Interviewer: The starting design is a 113-residue nanobody against the UPF0235 protein DKM50_10840, from an unclassified Candidatus Margulisiibacteriota bacterium.

The target sequence is: MYLEEHPSYIILNLRVMPKTHKREVAGFYNDRLKIKINAAPEGGKANKEVIAFLSEILKISKSSIEIIHGELSQNKTVKITGIDKKYAESCIVSP

The nanobody sequence is: DVQLVESGGGLVQPGGSLRLSCAASESIFGGGVMAWYRQGPGEQRELVAVIESAGDIYYADSVKGRFTISRDNAKNMVYLLMSNLRPEDTAVYYCNRFRKGPWGQGTQVTVSS

Predicted starting complex, target first:
Amino acid sequence: MYLEEHPSYIILNLRVMPKTHKREVAGFYNDRLKIKINAAPEGGKANKEVIAFLSEILKISKSSIEIIHGELSQNKTVKITGIDKKYAESCIVSP
Amino acid sequence: DVQLVESGGGLVQPGGSLRLSCAASESIFGGGVMAWYRQGPGEQRELVAVIESAGDIYYADSVKGRFTISRDNAKNMVYLLMSNLRPEDTAVYYCNRFRKGPWGQGTQVTVSS
């Protein structure tokens, strides 16, 4: 499941496709939300762009978004606070 | 300009099956990522299934193992085969490009004994 509800936070499971022409939510891969970003795969730059893109999509502060696993991987696990699963789904898959 | 039309809905008993169809214009369908959504009474529209042009598929957890999405690229058609239907599957079902509008009228599915 790409989005998991917990009592005080949600988990978003991503498959990140770097070095694309524009940022977009592109579908799914192995039950991970597939997103495209422009930045090169070097972790620091790509991770900043992932957080910025999610901040824009979810309309929340970057400080509410943390990559907790997969900082150096295309498969990333993201912790998000301050919103619930229903709100996040509406922004991500039904905008 | 009719860009997409959903059909195949109806009244069915729990445990029953239905096959929904979506006819889309080439401008909507054309190699794109297609999806089925549904909206139950008093609820937000929710994603049901996604099918990419290359055939990769996603299902919402609530329908996994019961629903099958498919596409016919030659006819610009998307289908949703729904099996083992439950009352909670009652909704208006919509098809469209993933994360895009505009929305058609949808097709009503009602699961009731």

How does it sit?

Designer: All the structures and all the changes in binding we discuss are computed, not measured. Numbering runs sequentially along each chain, with no antibody scheme.

The nanobody covers a target strand around F28 and the helix ending at V93. From CDR3, F98 lies across target V25 through F28 and V93, while R99 reaches toward the target's C-terminus. From CDR2, V50, E52 and Y58 gather around target F28, and E52 also pairs with target K34. The framework joins in: L47 rests on target F28 and V93, Y37 hydrogen-bonds to the V93 backbone, and K64 forms a salt bridge with target D31. This is our initial working design.

Interviewer: What happens with V50I+Y58R, both in the nanobody's CDR2?

Designer: The modelled interaction gets much weaker. V50 and Y58 both lie against target F28, with Y58 also touching Y2, and the mutant has no reliable placement. Extra bulk at 50 or a charge replacing the ring at 58 could disturb that cluster, but the pair doesn't tell us which.

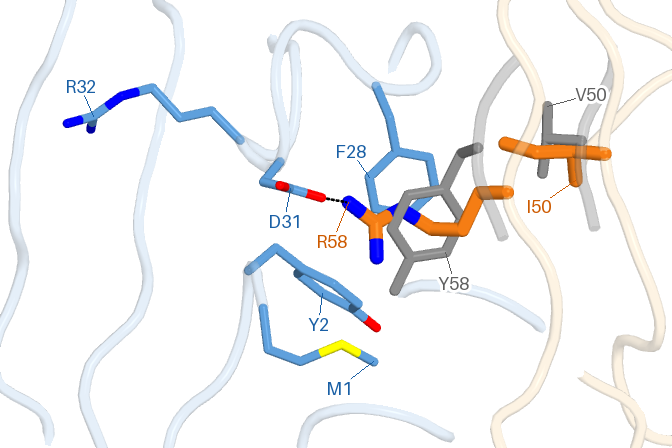
V50I+Y58R near target Y2, F28 and D31, with old side chains in gray, new ones in orange and target residues in blue. Only one of the repeated predictions is pictured each time, with dashes for its possible hydrogen bonds; the description keeps to bonds found in a majority of the models.

Interviewer: And E52L, in the same loop?

Designer: It greatly weakens the modelled interaction, leaving no dependable pose. Glutamate makes a salt bridge with target K34 and a hydrogen bond to the F28 backbone. Leucine's side chain can do neither, so this spot probably needs a polar group.

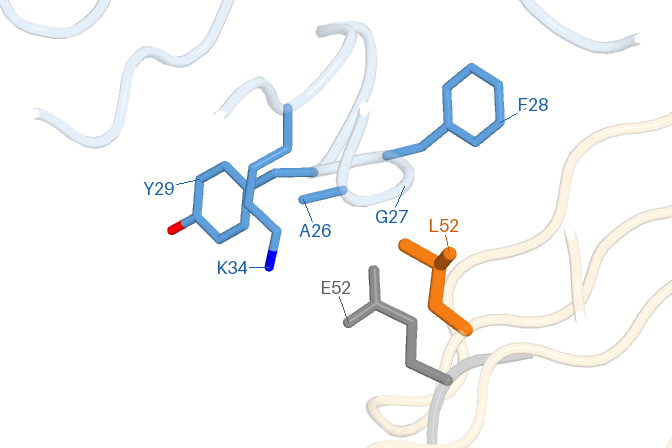
E52L beside target F28, Y29 and K34.

Interviewer: What about Y58E+F98T, spanning CDR2 and CDR3?

Designer: The modelled interaction is far weaker, and the binding position becomes uncertain. Both original rings cover target F28, and F98 extends along the strand and onto V93. Smaller polar residues probably leave that surface exposed, though their separate effects are unknown.

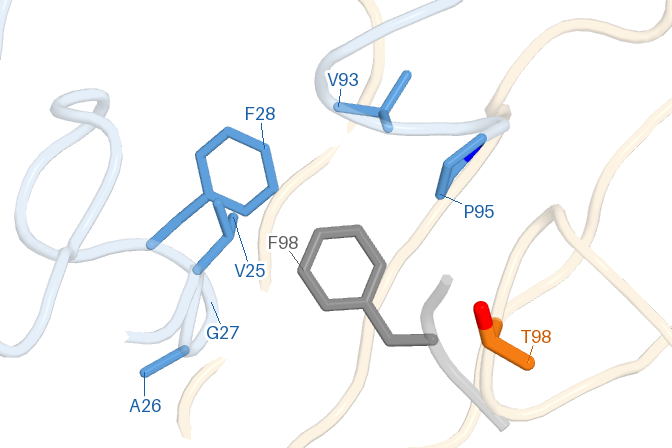
F98T laid onto the earlier design's pose, with target V25, F28 and V93.

Interviewer: How does R99F, in CDR3, fare?

Designer: It makes the modelled interaction much weaker. Arginine lies along target V25, I92, V93 and P95 and hydrogen-bonds to the I92 backbone. With phenylalanine, no convincing complex emerges. Those neighbours are nonpolar, but the site seems to suit a flexible chain with a polar tip better than a rigid ring.

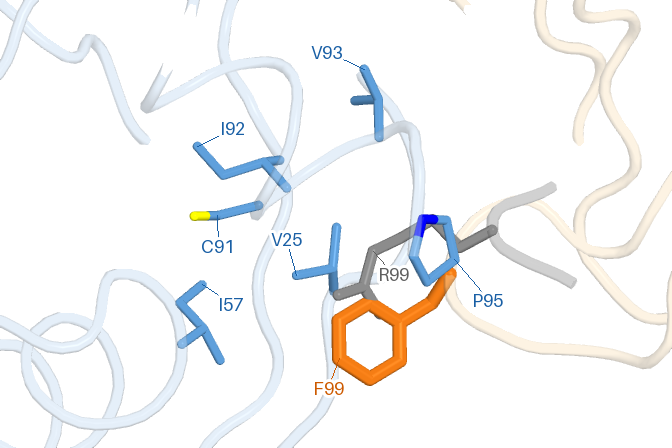
R99F among target V25, I92, V93 and P95.

Interviewer: What does Y58V do by itself?

Designer: The modelled interaction weakens sharply, with no trustworthy pose. Valine is hydrophobic, but probably too short to span target Y2 and F28 as tyrosine does. So a substitution at 58 alone can unsettle the predicted complex.

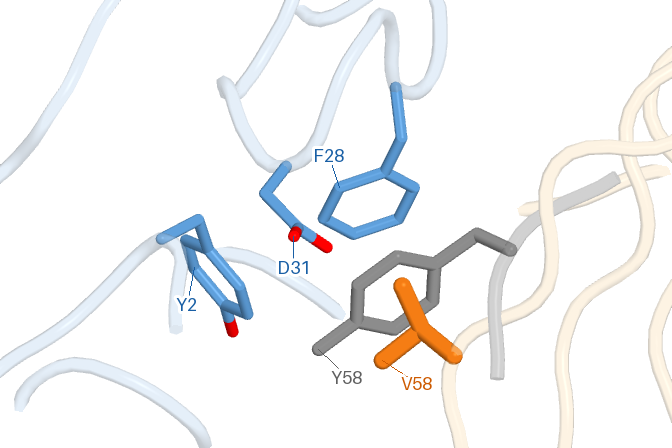
Y58V near target Y2, F28 and D31.

Interviewer: Suppose we take Y58F+R99Y.

Designer: Then the modelled interaction is far weaker, and the placement is unresolved. Phenylalanine keeps a ring for target Y2 and F28, while tyrosine replaces the arginine bonded to the I92 backbone. Given R99F, the ring at 99 could be enough to explain this, so we can't say whether Y58 needs its hydroxyl.

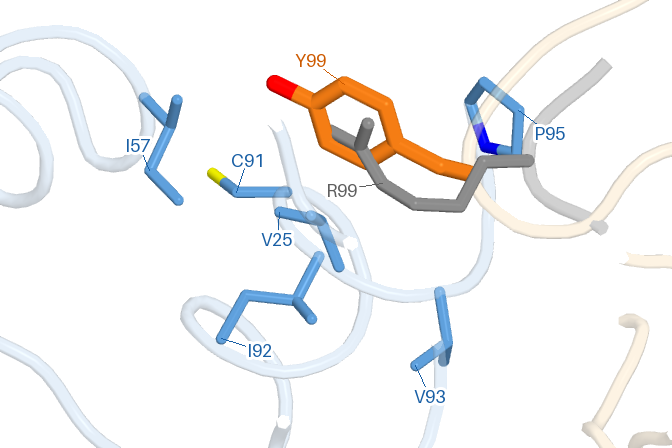
R99Y near target V25, I92, V93 and P95.

Interviewer: And R99N?

Designer: The modelled interaction gets weaker, though less drastically than with the rings. Asparagine keeps the hydrogen bond to target I92 and touches V93, but no longer reaches V25 or P95.

Elsewhere, nanobody Y37 loses target V93 and S94, and Q44 loses K86. Nanobody D61 gains a salt bridge with target K85 and W103 meets P95, but K100 comes near the like-charged target K22. I infer that arginine's length helps seat the whole nanobody.

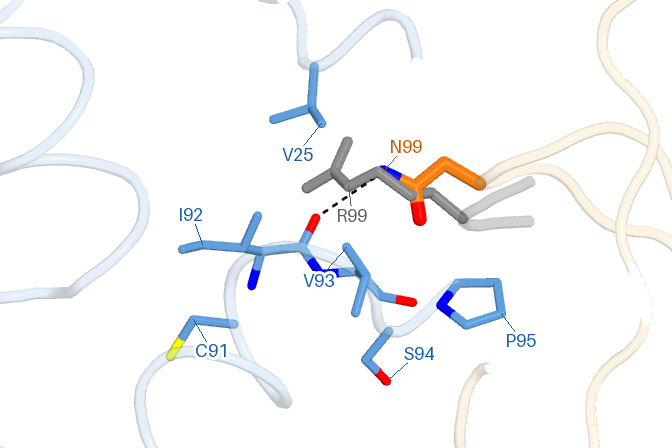
R99N beside target I92, V93 and P95.

Interviewer: What comes of E52R+F98W?

Designer: A weaker modelled interaction. Arginine hydrogen-bonds to the backbone of target A26 instead of F28, and puts a positive charge near K34 where there was a salt bridge. Tryptophan bonds to the V25 backbone and covers G27, F28, L33 and V93, while nanobody Y37 loses touch with target S94. Charge repulsion is a plausible cost, but neither substitution is isolated.

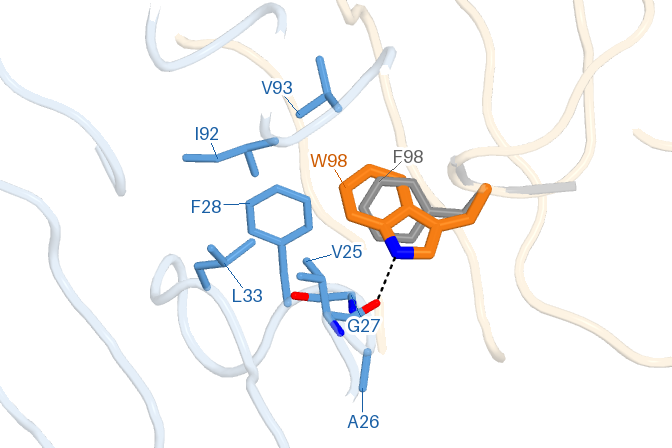
F98W against target V25, G27, F28, L33 and V93.

Interviewer: How about D56N in CDR2 with K100G in CDR3, D56N+K100G?

Designer: The modelled interaction gets stronger, and this mutant becomes the working design. Neither original residue has a steady target contact. N56 just grazes target F28, Y29 and K34, G100 makes no lasting contact, and nanobody E52 loses its hydrogen bond to the F28 backbone. The contacts don't explain the gain, and I can't credit either substitution alone.

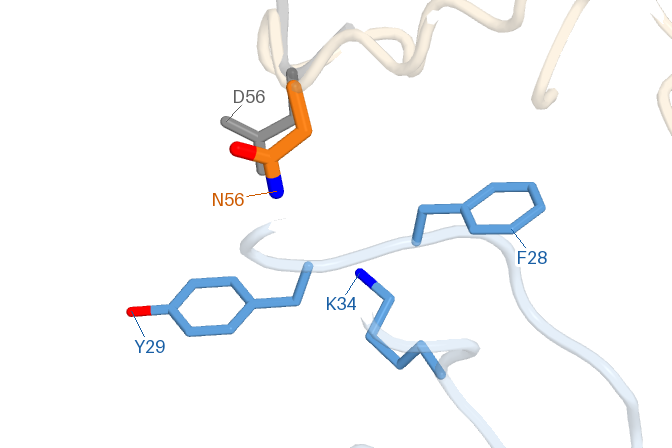
D56N near target F28, Y29 and K34.

Interviewer: From there, what does G101R do in CDR3?

Designer: It strengthens the modelled interaction and is carried into the working design. Glycine has no steady contact, whereas arginine brushes P95, the target's last residue. A long, positive side chain may suit that chain end, although so light a touch is thin evidence.

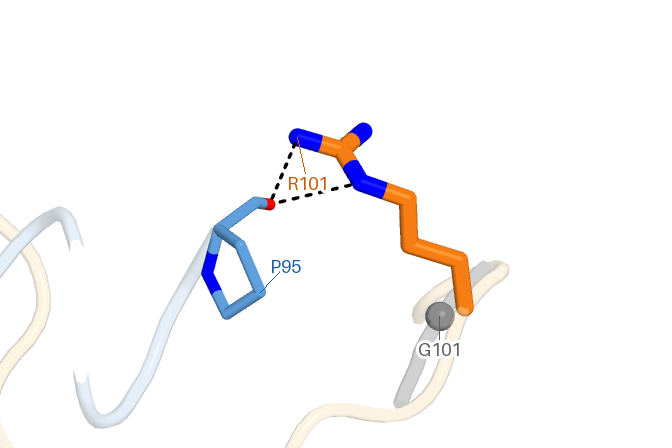
G101R beside target P95.

Interviewer: What about F98Y?

Designer: The modelled interaction becomes much weaker, with no credible pose. Tyrosine adds only a hydroxyl, but the phenylalanine ring is fitted against target V25, A26, G27, F28 and V93. There may be neither room nor a bonding partner for an oxygen at its tip.

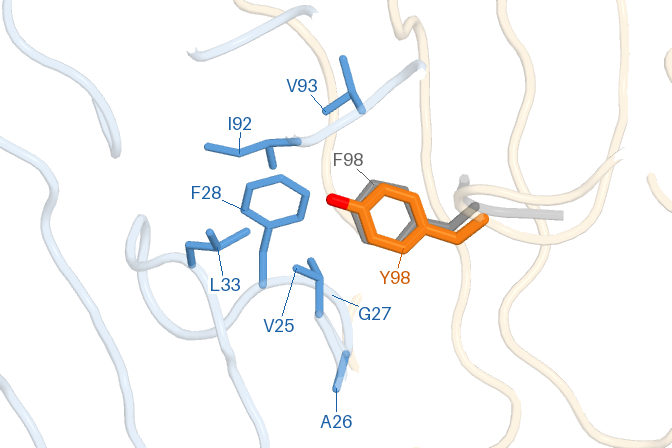
F98Y among target V25, F28, L33 and V93.

Interviewer: And G32A+G55S, in CDR1 and CDR2?

Designer: Together they give a stronger modelled interaction, so both join the working design. Neither position steadily touches the target, before or after. However, nanobody N56 now hydrogen-bonds to the backbone of target F28. Replacing glycines restricts loop motion, which might hold N56 in place, but either substitution could be responsible.

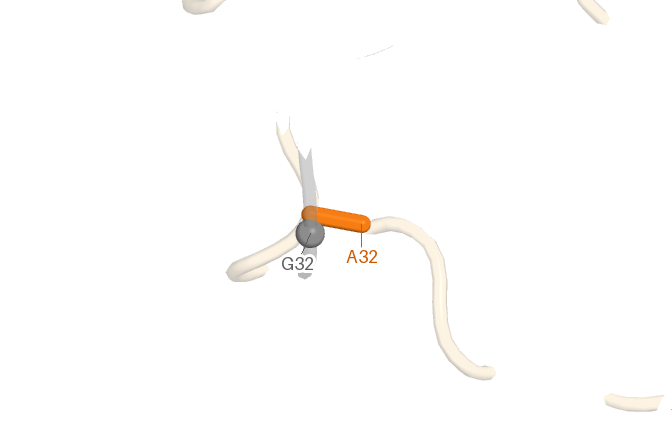
G32A, with no target residue close enough to be drawn.

Interviewer: What is the result of F98D?

Designer: A large weakening of the modelled interaction, and no settled placement. Aspartate removes the ring covering the target's strand and V93, and offers a charge to a mostly nonpolar patch. That probably sacrifices packing and adds the cost of stripping water from a carboxylate.

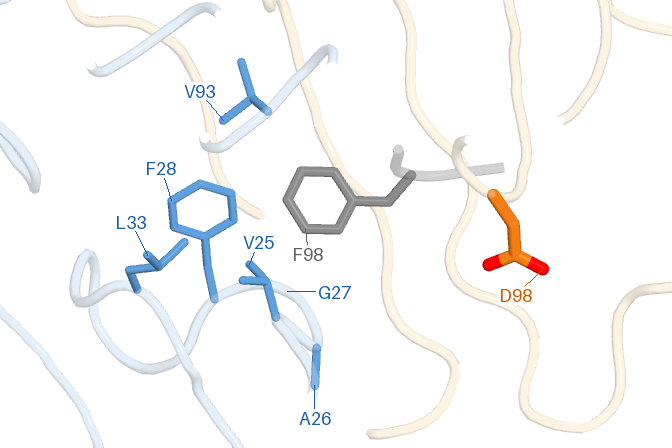
F98D laid onto the earlier design's pose, with target V25, F28 and V93.

Interviewer: How does N56L+R99W compare with the working design?

Designer: Its modelled interaction is far weaker. Leucine rests on target Y29 but gives up the hydrogen bond to F28. By this stage R99 bonds to the backbones of both target C91 and I92. Tryptophan keeps the I92 bond and lies against V25, I92 and P95, but loses the C91 bond and the V93 contact. Trading hydrogen bonds for hydrophobic bulk seems unfavorable, though I can't divide the cost between the positions.

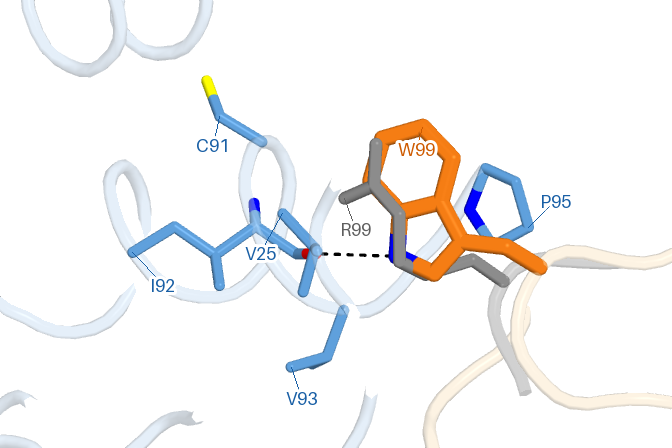
R99W near target V25, C91, I92 and P95.

Interviewer: What happens with Y58V+F98W?

Designer: The modelled interaction weakens greatly, and the pose is uncertain. Both rings that meet target F28 are replaced, one by a smaller group and one by a larger. Y58V alone had this effect on the starting design, so the result says little about tryptophan except that it doesn't compensate.

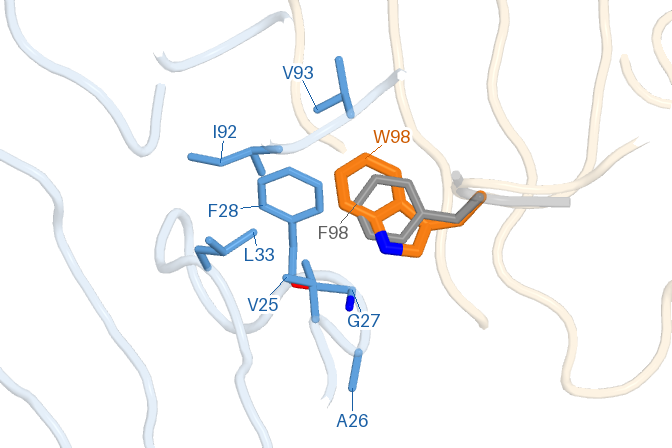
F98W beside target V25, F28, L33 and V93.

Interviewer: And R101G, which restores the original glycine?

Designer: That leaves the modelled interaction weaker. In the working design, R101 now hydrogen-bonds to the backbone of target P95, and glycine has no steady contact. The reversal supports a contribution from arginine itself, so R101 stays.

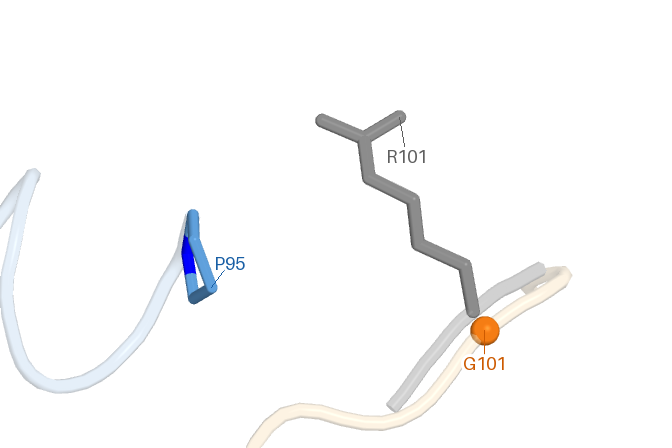
R101G near target P95.

Interviewer: What about E52W+N56S, in CDR2?

Designer: The modelled interaction gets much weaker, with no reliable docking position. Tryptophan can't replace the salt bridge to target K34, and serine may be too short for the hydrogen bond to the F28 backbone. The result agrees with E52L, but doesn't isolate serine's effect.

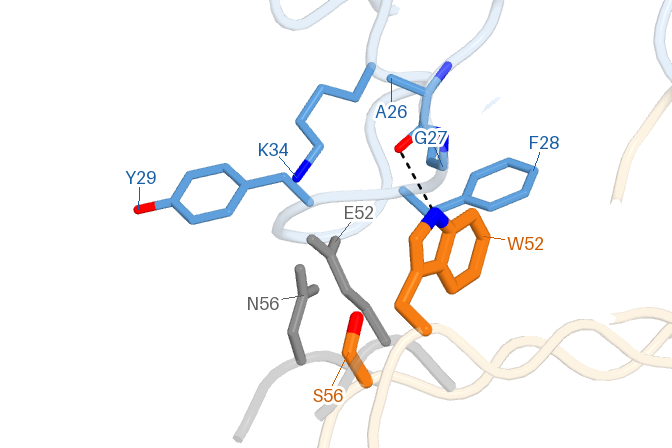
E52W+N56S near target F28, Y29 and K34.

Interviewer: Which design comes out best overall?

Designer: The one carrying G32A+G55S+D56N+K100G+G101R. Its modelled interaction is much stronger than the starting design's, and its interface is predicted with confidence.

Its sequence is: DVQLVESGGGLVQPGGSLRLSCAASESIFGGAVMAWYRQGPGEQRELVAVIESASNIYYADSVKGRFTISRDNAKNMVYLLMSNLRPEDTAVYYCNRFRGRPWGQGTQVTVSS

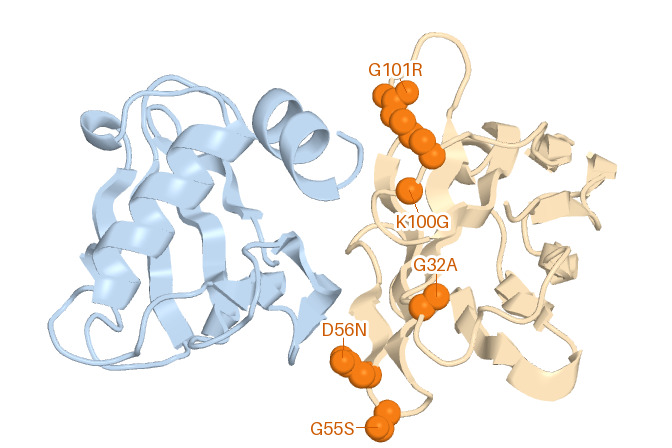
The whole final complex, with the target in pale blue, the nanobody in pale orange and side chains that differ from the start as orange spheres.

Interviewer: So what does this target want from a binder?

Designer: The predictions favor nonpolar cover for target F28 and V93, bordered by polar contacts. On the nanobody, that means phenylalanine at 98 and tyrosine at 58, supported by L47 and V50. Around them, they favor glutamate at 52 for target K34, asparagine at 56 for the F28 backbone, and arginines at 99 and 101 for backbone groups near the target's C-terminus. Framework Y37, Q44, D61 and K64 also make contact, but their importance is untested.

They disfavor a hydroxyl or negative charge at 98, a small side chain at 58, a ring or a shorter chain at 99, and loss of the acid at 52. The predicted gains all come from positions that start without a steady target contact, including glycines in the loops. For this interface, the models favor keeping the central side chains and refining the loops around them.